# Side-chain swaps in a nanobody against the aq_1583 PilZ domain

The target was the PilZ domain of the uncharacterized protein aq_1583 from *Aquifex aeolicus*.

Target sequence: RRRTVRVEPDPANPVVVELKVDSYSIKTKAKDISETGVGVILEKDKPESAEVIDIIQKNPNSWFDLYVHLPKHGTAHAKGRVRNLSIEEEGIYIRIGFEAEYSKEDREKVRRYVFE

Starting nanobody, numbered sequentially along the chain: EVQLVESGGGVVQPGGSLRLSCAASGFTLSGNIDYWYRQAAGIERELIASILPGDITSYVDSVKGRFTISRDNSENTMYLQMNSLRAEDTGLYYCARRDIDVRGNTIIIGETYEYWGQGTLVTVSS

Structure prediction before any mutation:
């Protein structure tokens, strides 16, 4: 049985995640990333945070587009589905799972980032 | 069943202040997202302020710095403090609530219900 490794990006070299939810495009930094998913924070005082949470609650099984900008490893595109929401001090943490069938090229970019 | 009742609307001069209240009653889950919307004549209803679990607030640019959303969970009531009111703030103000399940710090993803009040009228005119 294979375990998924999660890493926390170095703040000096952030992983930037672009999340497309309906008409919203949200750029934020990954709190953690693995081969199978990414965790992000919806920050306080962002006007779109409540709307994004509302869309997630209305559409619990929806897939949406992610663009994951990996330092030195390029940009990976995948569809994602929300797996977990939790209340944190800095905002609401969202764990997003990637679809299993996104492109081999994009999967390899993420894998190389996580294991290097 | 959750019922929402707004109050505090009225006629006010430009530059004035009003405080809207939204009292909730009935059965509720362990958490919620509370909203204020407004609707001016001939315009689609717009979200203007929200308060998420953990008391995380957000505002549209047109009201930021003038309006403050808050809530008192012990009285099951949320508020909108409106300061420096302008003629363009005239409209029907609605509160809304999405009732969500929160266990510890985890928001449970799943089917949720949305509740609306009937609205309270705010008129800003000289």
């Amino acid at each position: 049985r294979r375990r998924t490794v999660r890493v926390e990006p170095d703040p000096a070299n952030p992983v930037v995640v672009e999340l497309k939810v309906d008409s919203y495009s949200i750029k934020t930094k990954a709190k953690d990333i693995s081969e199978t998913g990414v965790g992000v924070i919806l920050e306080k005082d962002k006007p779109e945070s409540a709307e994004v949470i509302d869309i997630i609650q209305k559409n619990p099984n929806s897939w949406f587009d992610l663009y994951v900008h990996l330092p030195k490893h390029g940009t990976a595109h995948a569809k994602g589905r929300v797996r977990n929401l939790s209340i944190e001090e800095e905002g609401i943490y969202i764990r997003i799972g990637f679809e299993a069938e996104y492109s081999k090229e994009d999967r390899e970019k993420v894998r190389r980032y996580v294991f290097e | 069943e959750v019922q929402l009742v707004e109050s505090g609307g009225g006629v006010v001069q430009p530059g004035g202040s009003l405080r809207l209240s939204c009292a909730a009653s009935g059965f509720t889950l362990s958490g919620n997202i509370d909203y204020w919307y407004r609707q001016a004549a001939g315009i689609e209803r717009e979200l203007i302020a929200s308060i998420l679990p953990g008391d995380i607030t957000s505002y549209v640019d047109s009201v930021k710095g003038r309006f403050t959303i808050s809530r008192d969970n012990s009285e099951n009531t949320m508020y909108l403090q409106m300061n420096s009111l302008r003629a363009e703030d005239t409209g029907l103000y609605y509160c809304a609530r999405r009732d969500i399940d929160v266990r510890g710090n985890t928001i449970i993803i799943g089917e949720t219900y949305e509740y609306w009040g009937q609205g309270t009228l705010v008129t800003v005119s000289s």

All structures and outcomes described here were predicted computationally, and none was checked by experiment.

## R103D

The first swap reversed the charge of R103, a CDR3 residue with no steady target contact. With the starting nanobody as parent, R103D lowered predicted affinity and was dropped. The mutant could not be placed reliably on the target. A longer-range electrostatic effect was possible, but direct contacts offered no explanation.

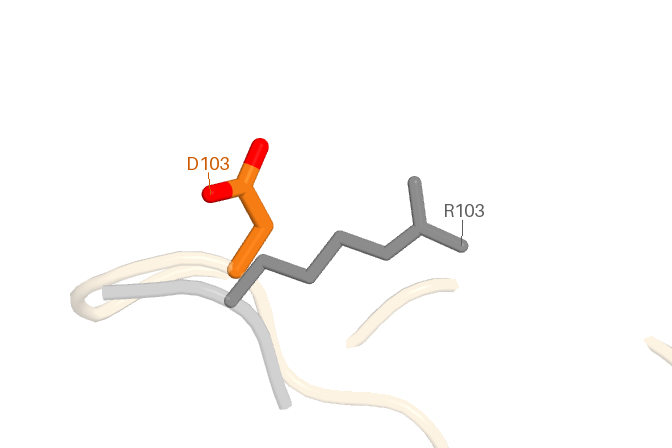
R103D, with the old side chain gray and the new one orange; target residues, blue in close-ups, are too distant to appear. Throughout, dashed lines are the polar contacts of just the one model drawn; the description keeps to bonds found in a majority of the models.

## I100L/I108P/E114L

In CDR3, I100 rested against target Q57, while I108 and E114 grazed target Q57 and K58, respectively. For predicted binding, I100L/I108P/E114L was roughly neutral, and the parent was retained.

P108 formed a backbone hydrogen bond to target Q57, but L100 only brushed that residue and L114 had no steady partner. Elsewhere, binder N105 lost a hydrogen bond to target I87. Gains and losses may have cancelled.

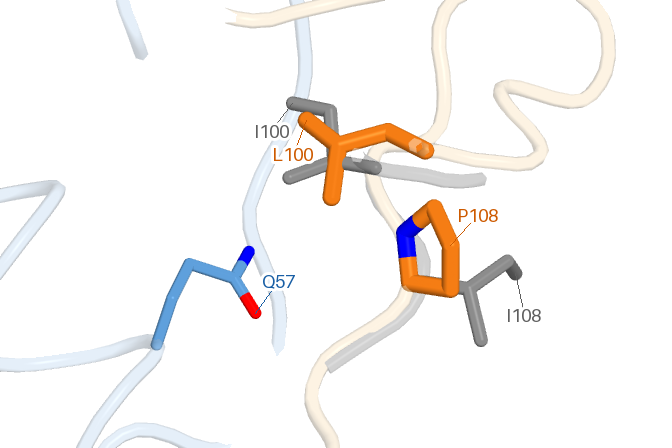
I108P and I100L beside target Q57.

## I100L/T106Q/I109L

Along CDR3, I100 lay against target Q57, T106 skimmed the target strand at N84 to S86, and I109 contacted target P60, V82, N84 and L85. Following I100L/T106Q/I109L, the nanobody was predicted to bind more tightly, and this mutant became the parent.

Q106 hydrogen-bonded to target S86, plausibly because glutamine reaches farther than threonine. L100 still met target Q57, and L109 kept its predecessor's partners except N84. The new bond may have helped, but no swap was isolated.

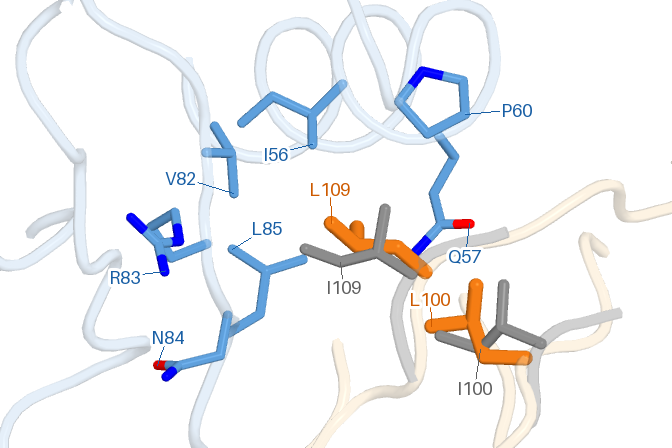
I109L and I100L with target I56, Q57, P60 and V82 to L85.

## S58Q/N105F/G110D

S58 in CDR2 lightly touched target K46 and P47. In CDR3, N105 packed against target I87 and hydrogen-bonded to its backbone, while G110 grazed target Q57. Predicted binding under S58Q/N105F/G110D was severely impaired, and the parent stood.

No dependable pose emerged. Each swap added bulk, so crowding was plausible, although no single position could be blamed.

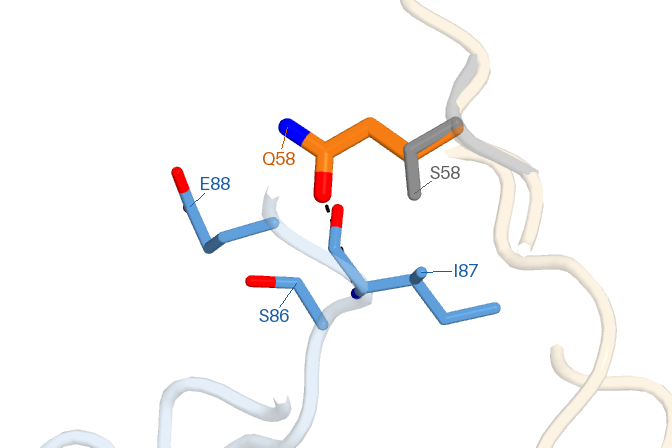
S58Q, with the old binder laid onto the new pose, near target S86, I87 and E88.

## N32Y

N32 in CDR1 had no lasting contact with the target. Relative to the parent, N32Y kept predicted affinity near baseline and was not adopted.

The tyrosine found no steady partner either, which probably explained the indifference, despite some rearranged contacts elsewhere.

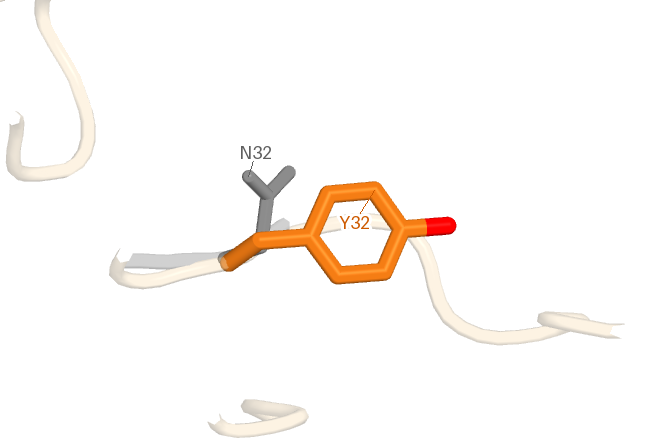
N32Y, with no target residue near enough to draw.

## I107F/I108H/G110T

I107 in CDR3 paired backbone to backbone with target L85 and nestled against target L85, I87 and I92. Binder I108 and G110 only brushed target Q57. For modelled binding, I107F/I108H/G110T was strongly detrimental, so the swaps were discarded.

The mutant lacked a credible pose. Phenylalanine may have fitted the aliphatic patch poorly and disturbed the backbone pairing, but the accompanying swaps could equally have been responsible.

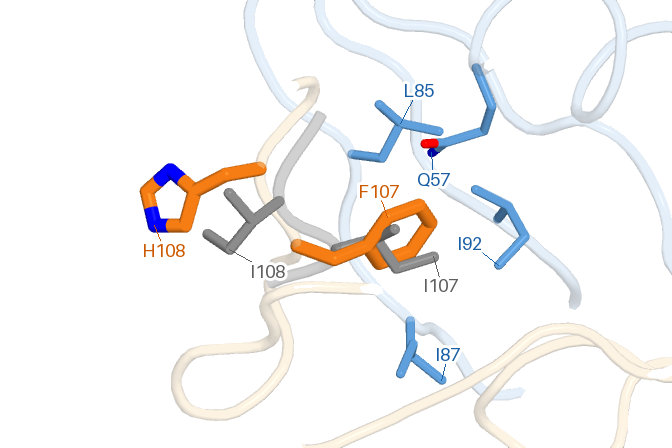
I107F and I108H with target Q57, L85, I87 and I92.

## I56F

I56 in CDR2 sat against target K44, G91 and I92. After I56F, the nanobody was expected to bind more tightly than the parent, and the swap was carried forward.

F56 kept those partners and also reached target E89. The broad ring probably covered this loop and the aliphatic stretch of the lysine more fully. Elsewhere, binder I108 gained a backbone hydrogen bond to target Q57, while binder Q106 lost its bond to target S86.

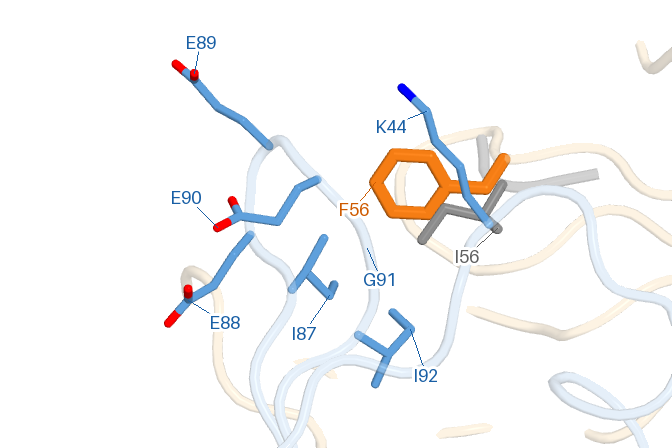
I56F with target K44 and I87 to I92.

## F56I/T57I/Q106T

F56 covered target K44, E89, G91 and I92. Its neighbour T57 grazed target K44 and D45, and binder Q106 skimmed target N84 to S86. Computed binding under F56I/T57I/Q106T was greatly impaired, leaving the parent in place.

I56 no longer reached target E89, and T106 made only glancing contacts. A new backbone hydrogen bond between binder I57 and target D45 evidently did not compensate. Losing the ring likely contributed, given the result of I56F alone.

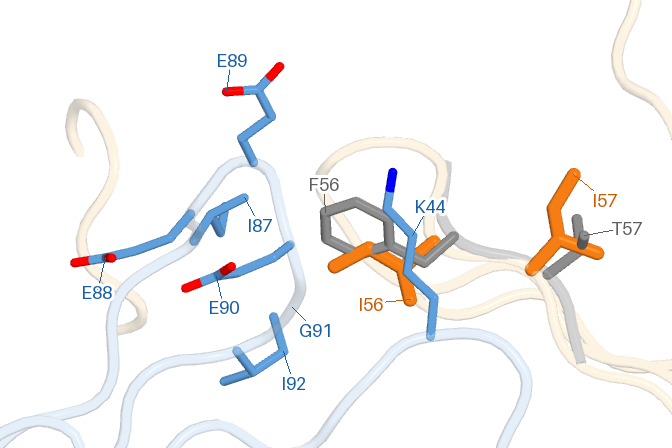
F56I and T57I with target K44 and I87 to I92.

## T57I/I108P

T57 lay at the fringe of target K44 and D45, and the backbone of binder I108 hydrogen-bonded to target Q57. With the parent as the baseline, T57I/I108P lowered predicted affinity and was set aside.

I57 merely brushed target D45, P108 lacked the hydrogen bond, and binder S58 lost its packing against target K46 and P47. These losses may have mattered, although P108 had made that bond in an earlier mutant, so proline did not inherently prevent it.

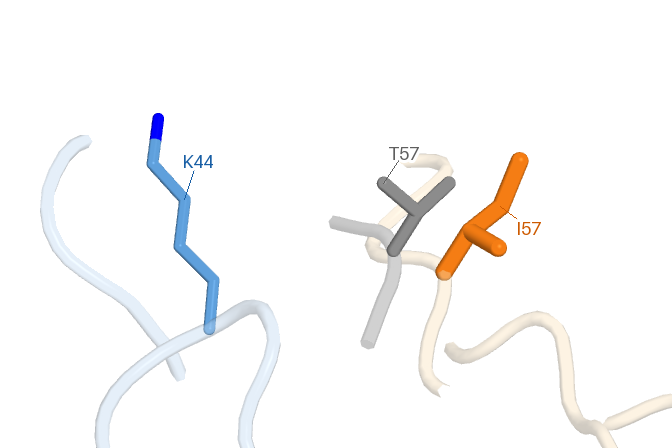
T57I beside target K44.

## L100Q

L100 in CDR3 leaned on Q57 in a target helix. For predicted binding, L100Q was slightly beneficial, and the mutant became the parent.

Q100 hydrogen-bonded to target Q57, suggesting that an amide suited this polar partner somewhat better than leucine. The bond from binder Q106 to target S86 also returned, while binder V102 and T112 gained packing against target I87 and Q57, respectively.

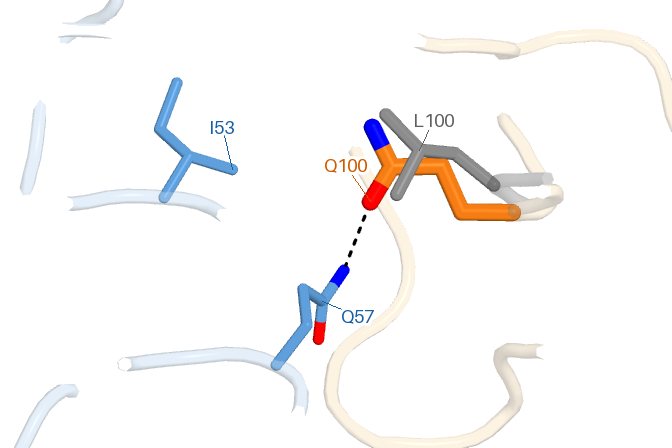
L100Q with target I53 and Q57.

## F56T

In this parent, F56 contacted target K44, I87, G91 and I92. Following F56T, the nanobody was predicted to bind far less tightly, so phenylalanine stayed.

No reliable pose was obtained. Small, polar threonine probably could not cover this surface, consistent with the earlier advantage of phenylalanine over isoleucine.

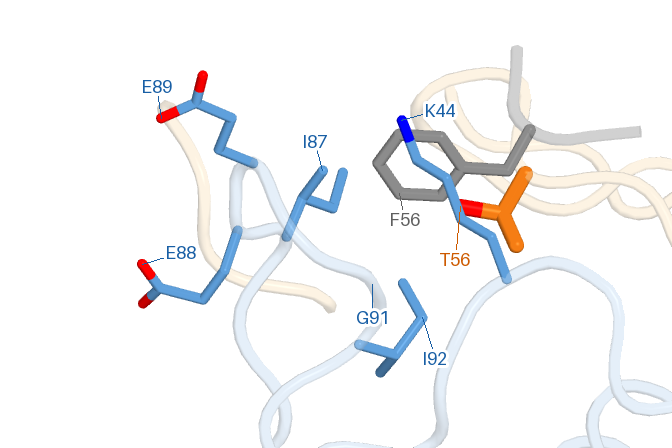
F56T with target K44, I87 to E89, G91 and I92.

## N105G

N105 hydrogen-bonded to the backbone of target I87 through both its main chain and its side chain. Modelled binding under N105G was heavily impaired, and the parent was kept.

G105 retained only the main-chain bond. Binder F56, S58 and Q106 also lost interactions with target I92, P47 and S86, respectively, although other packing appeared. The missing amide or a looser loop may have been costly in this sequence context.

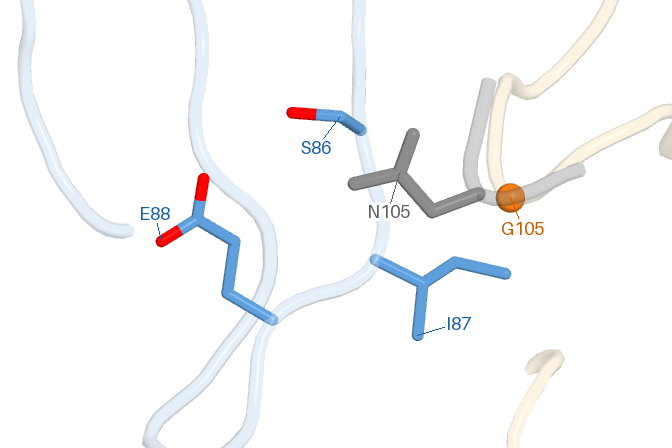
N105G with target S86, I87 and E88.

## S58A/N105G

S58 rested on the target loop at D45, K46 and P47, while binder N105 held the backbone of target I87. Compared with the parent, S58A/N105G slightly raised predicted affinity, and both swaps were kept.

A58 met the same loop residues, G105 kept the main-chain bond, and no other contacts shifted. Since N105G alone had fared badly, S58A appeared to offset it. Alanine may have sat more comfortably against the loop than polar serine, but the contacts did not explain so large a rescue, and S58A was never tried alone.

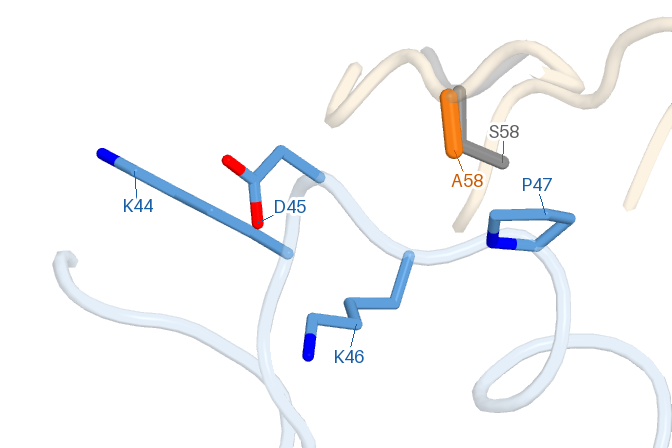
S58A with target K44, D45, K46 and P47.

## F56I/G105N/Q106T

F56 lay against target K44, G91 and I92, while binder G105 and Q106 hydrogen-bonded to target I87 and S86, respectively. For predicted binding, F56I/G105N/Q106T was highly detrimental, and the parent remained.

These reversions to starting residues gave no trustworthy pose. F56I and Q106T had also appeared together in an earlier large decline, suggesting that the ring, the glutamine or both mattered.

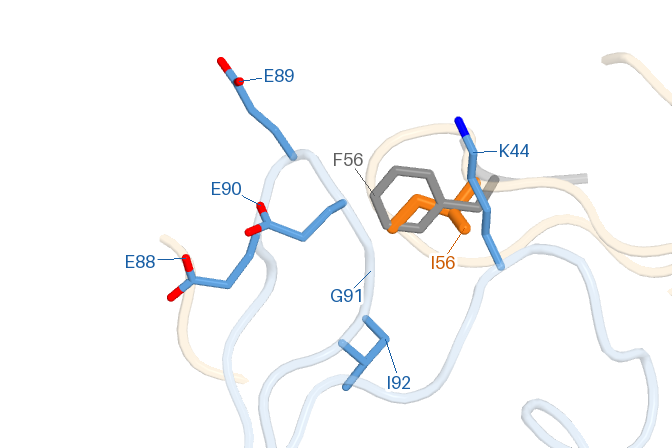
F56I with target K44 and E88 to I92.

## The resulting design and the target's preferences

The best design carried I56F/S58A/I100Q/N105G/T106Q/I109L. It was predicted to bind far better than the starting nanobody, with moderate confidence in its modelled interface.

Final sequence: EVQLVESGGGVVQPGGSLRLSCAASGFTLSGNIDYWYRQAAGIERELIASILPGDFTAYVDSVKGRFTISRDNSENTMYLQMNSLRAEDTGLYYCARRDQDVRGGQIILGETYEYWGQGTLVTVSS

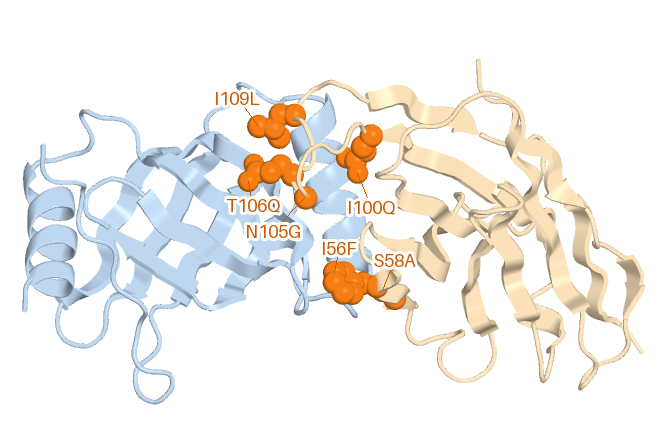
The final complex, with the target pale blue, the binder pale orange and side chains that differ from the start as orange spheres.

The predictions favored a CDR3 whose backbone paired with target I87 and L85 through positions 105 and 107. Aliphatic residues at binder 107 and 109 covered the hydrophobic face of that strand, and glutamine at 106 reached target S86, although none was tested singly. Along the target helix, polar partners predominated: binder Q100 bonded to target Q57, and binder R98 and E114 formed salt bridges with target D54 and K58, respectively.

In CDR2, the clearest predicted preference was for phenylalanine at 56, against target K44, G91 and I92. Binder position 58 suited a small residue, and glycine at 105 was favored only alongside alanine there. The predictions argued against smaller side chains at binder 56, aspartate at 103 and, less certainly, isoleucine at 57 or added bulk at 58, 105, 107 and 110.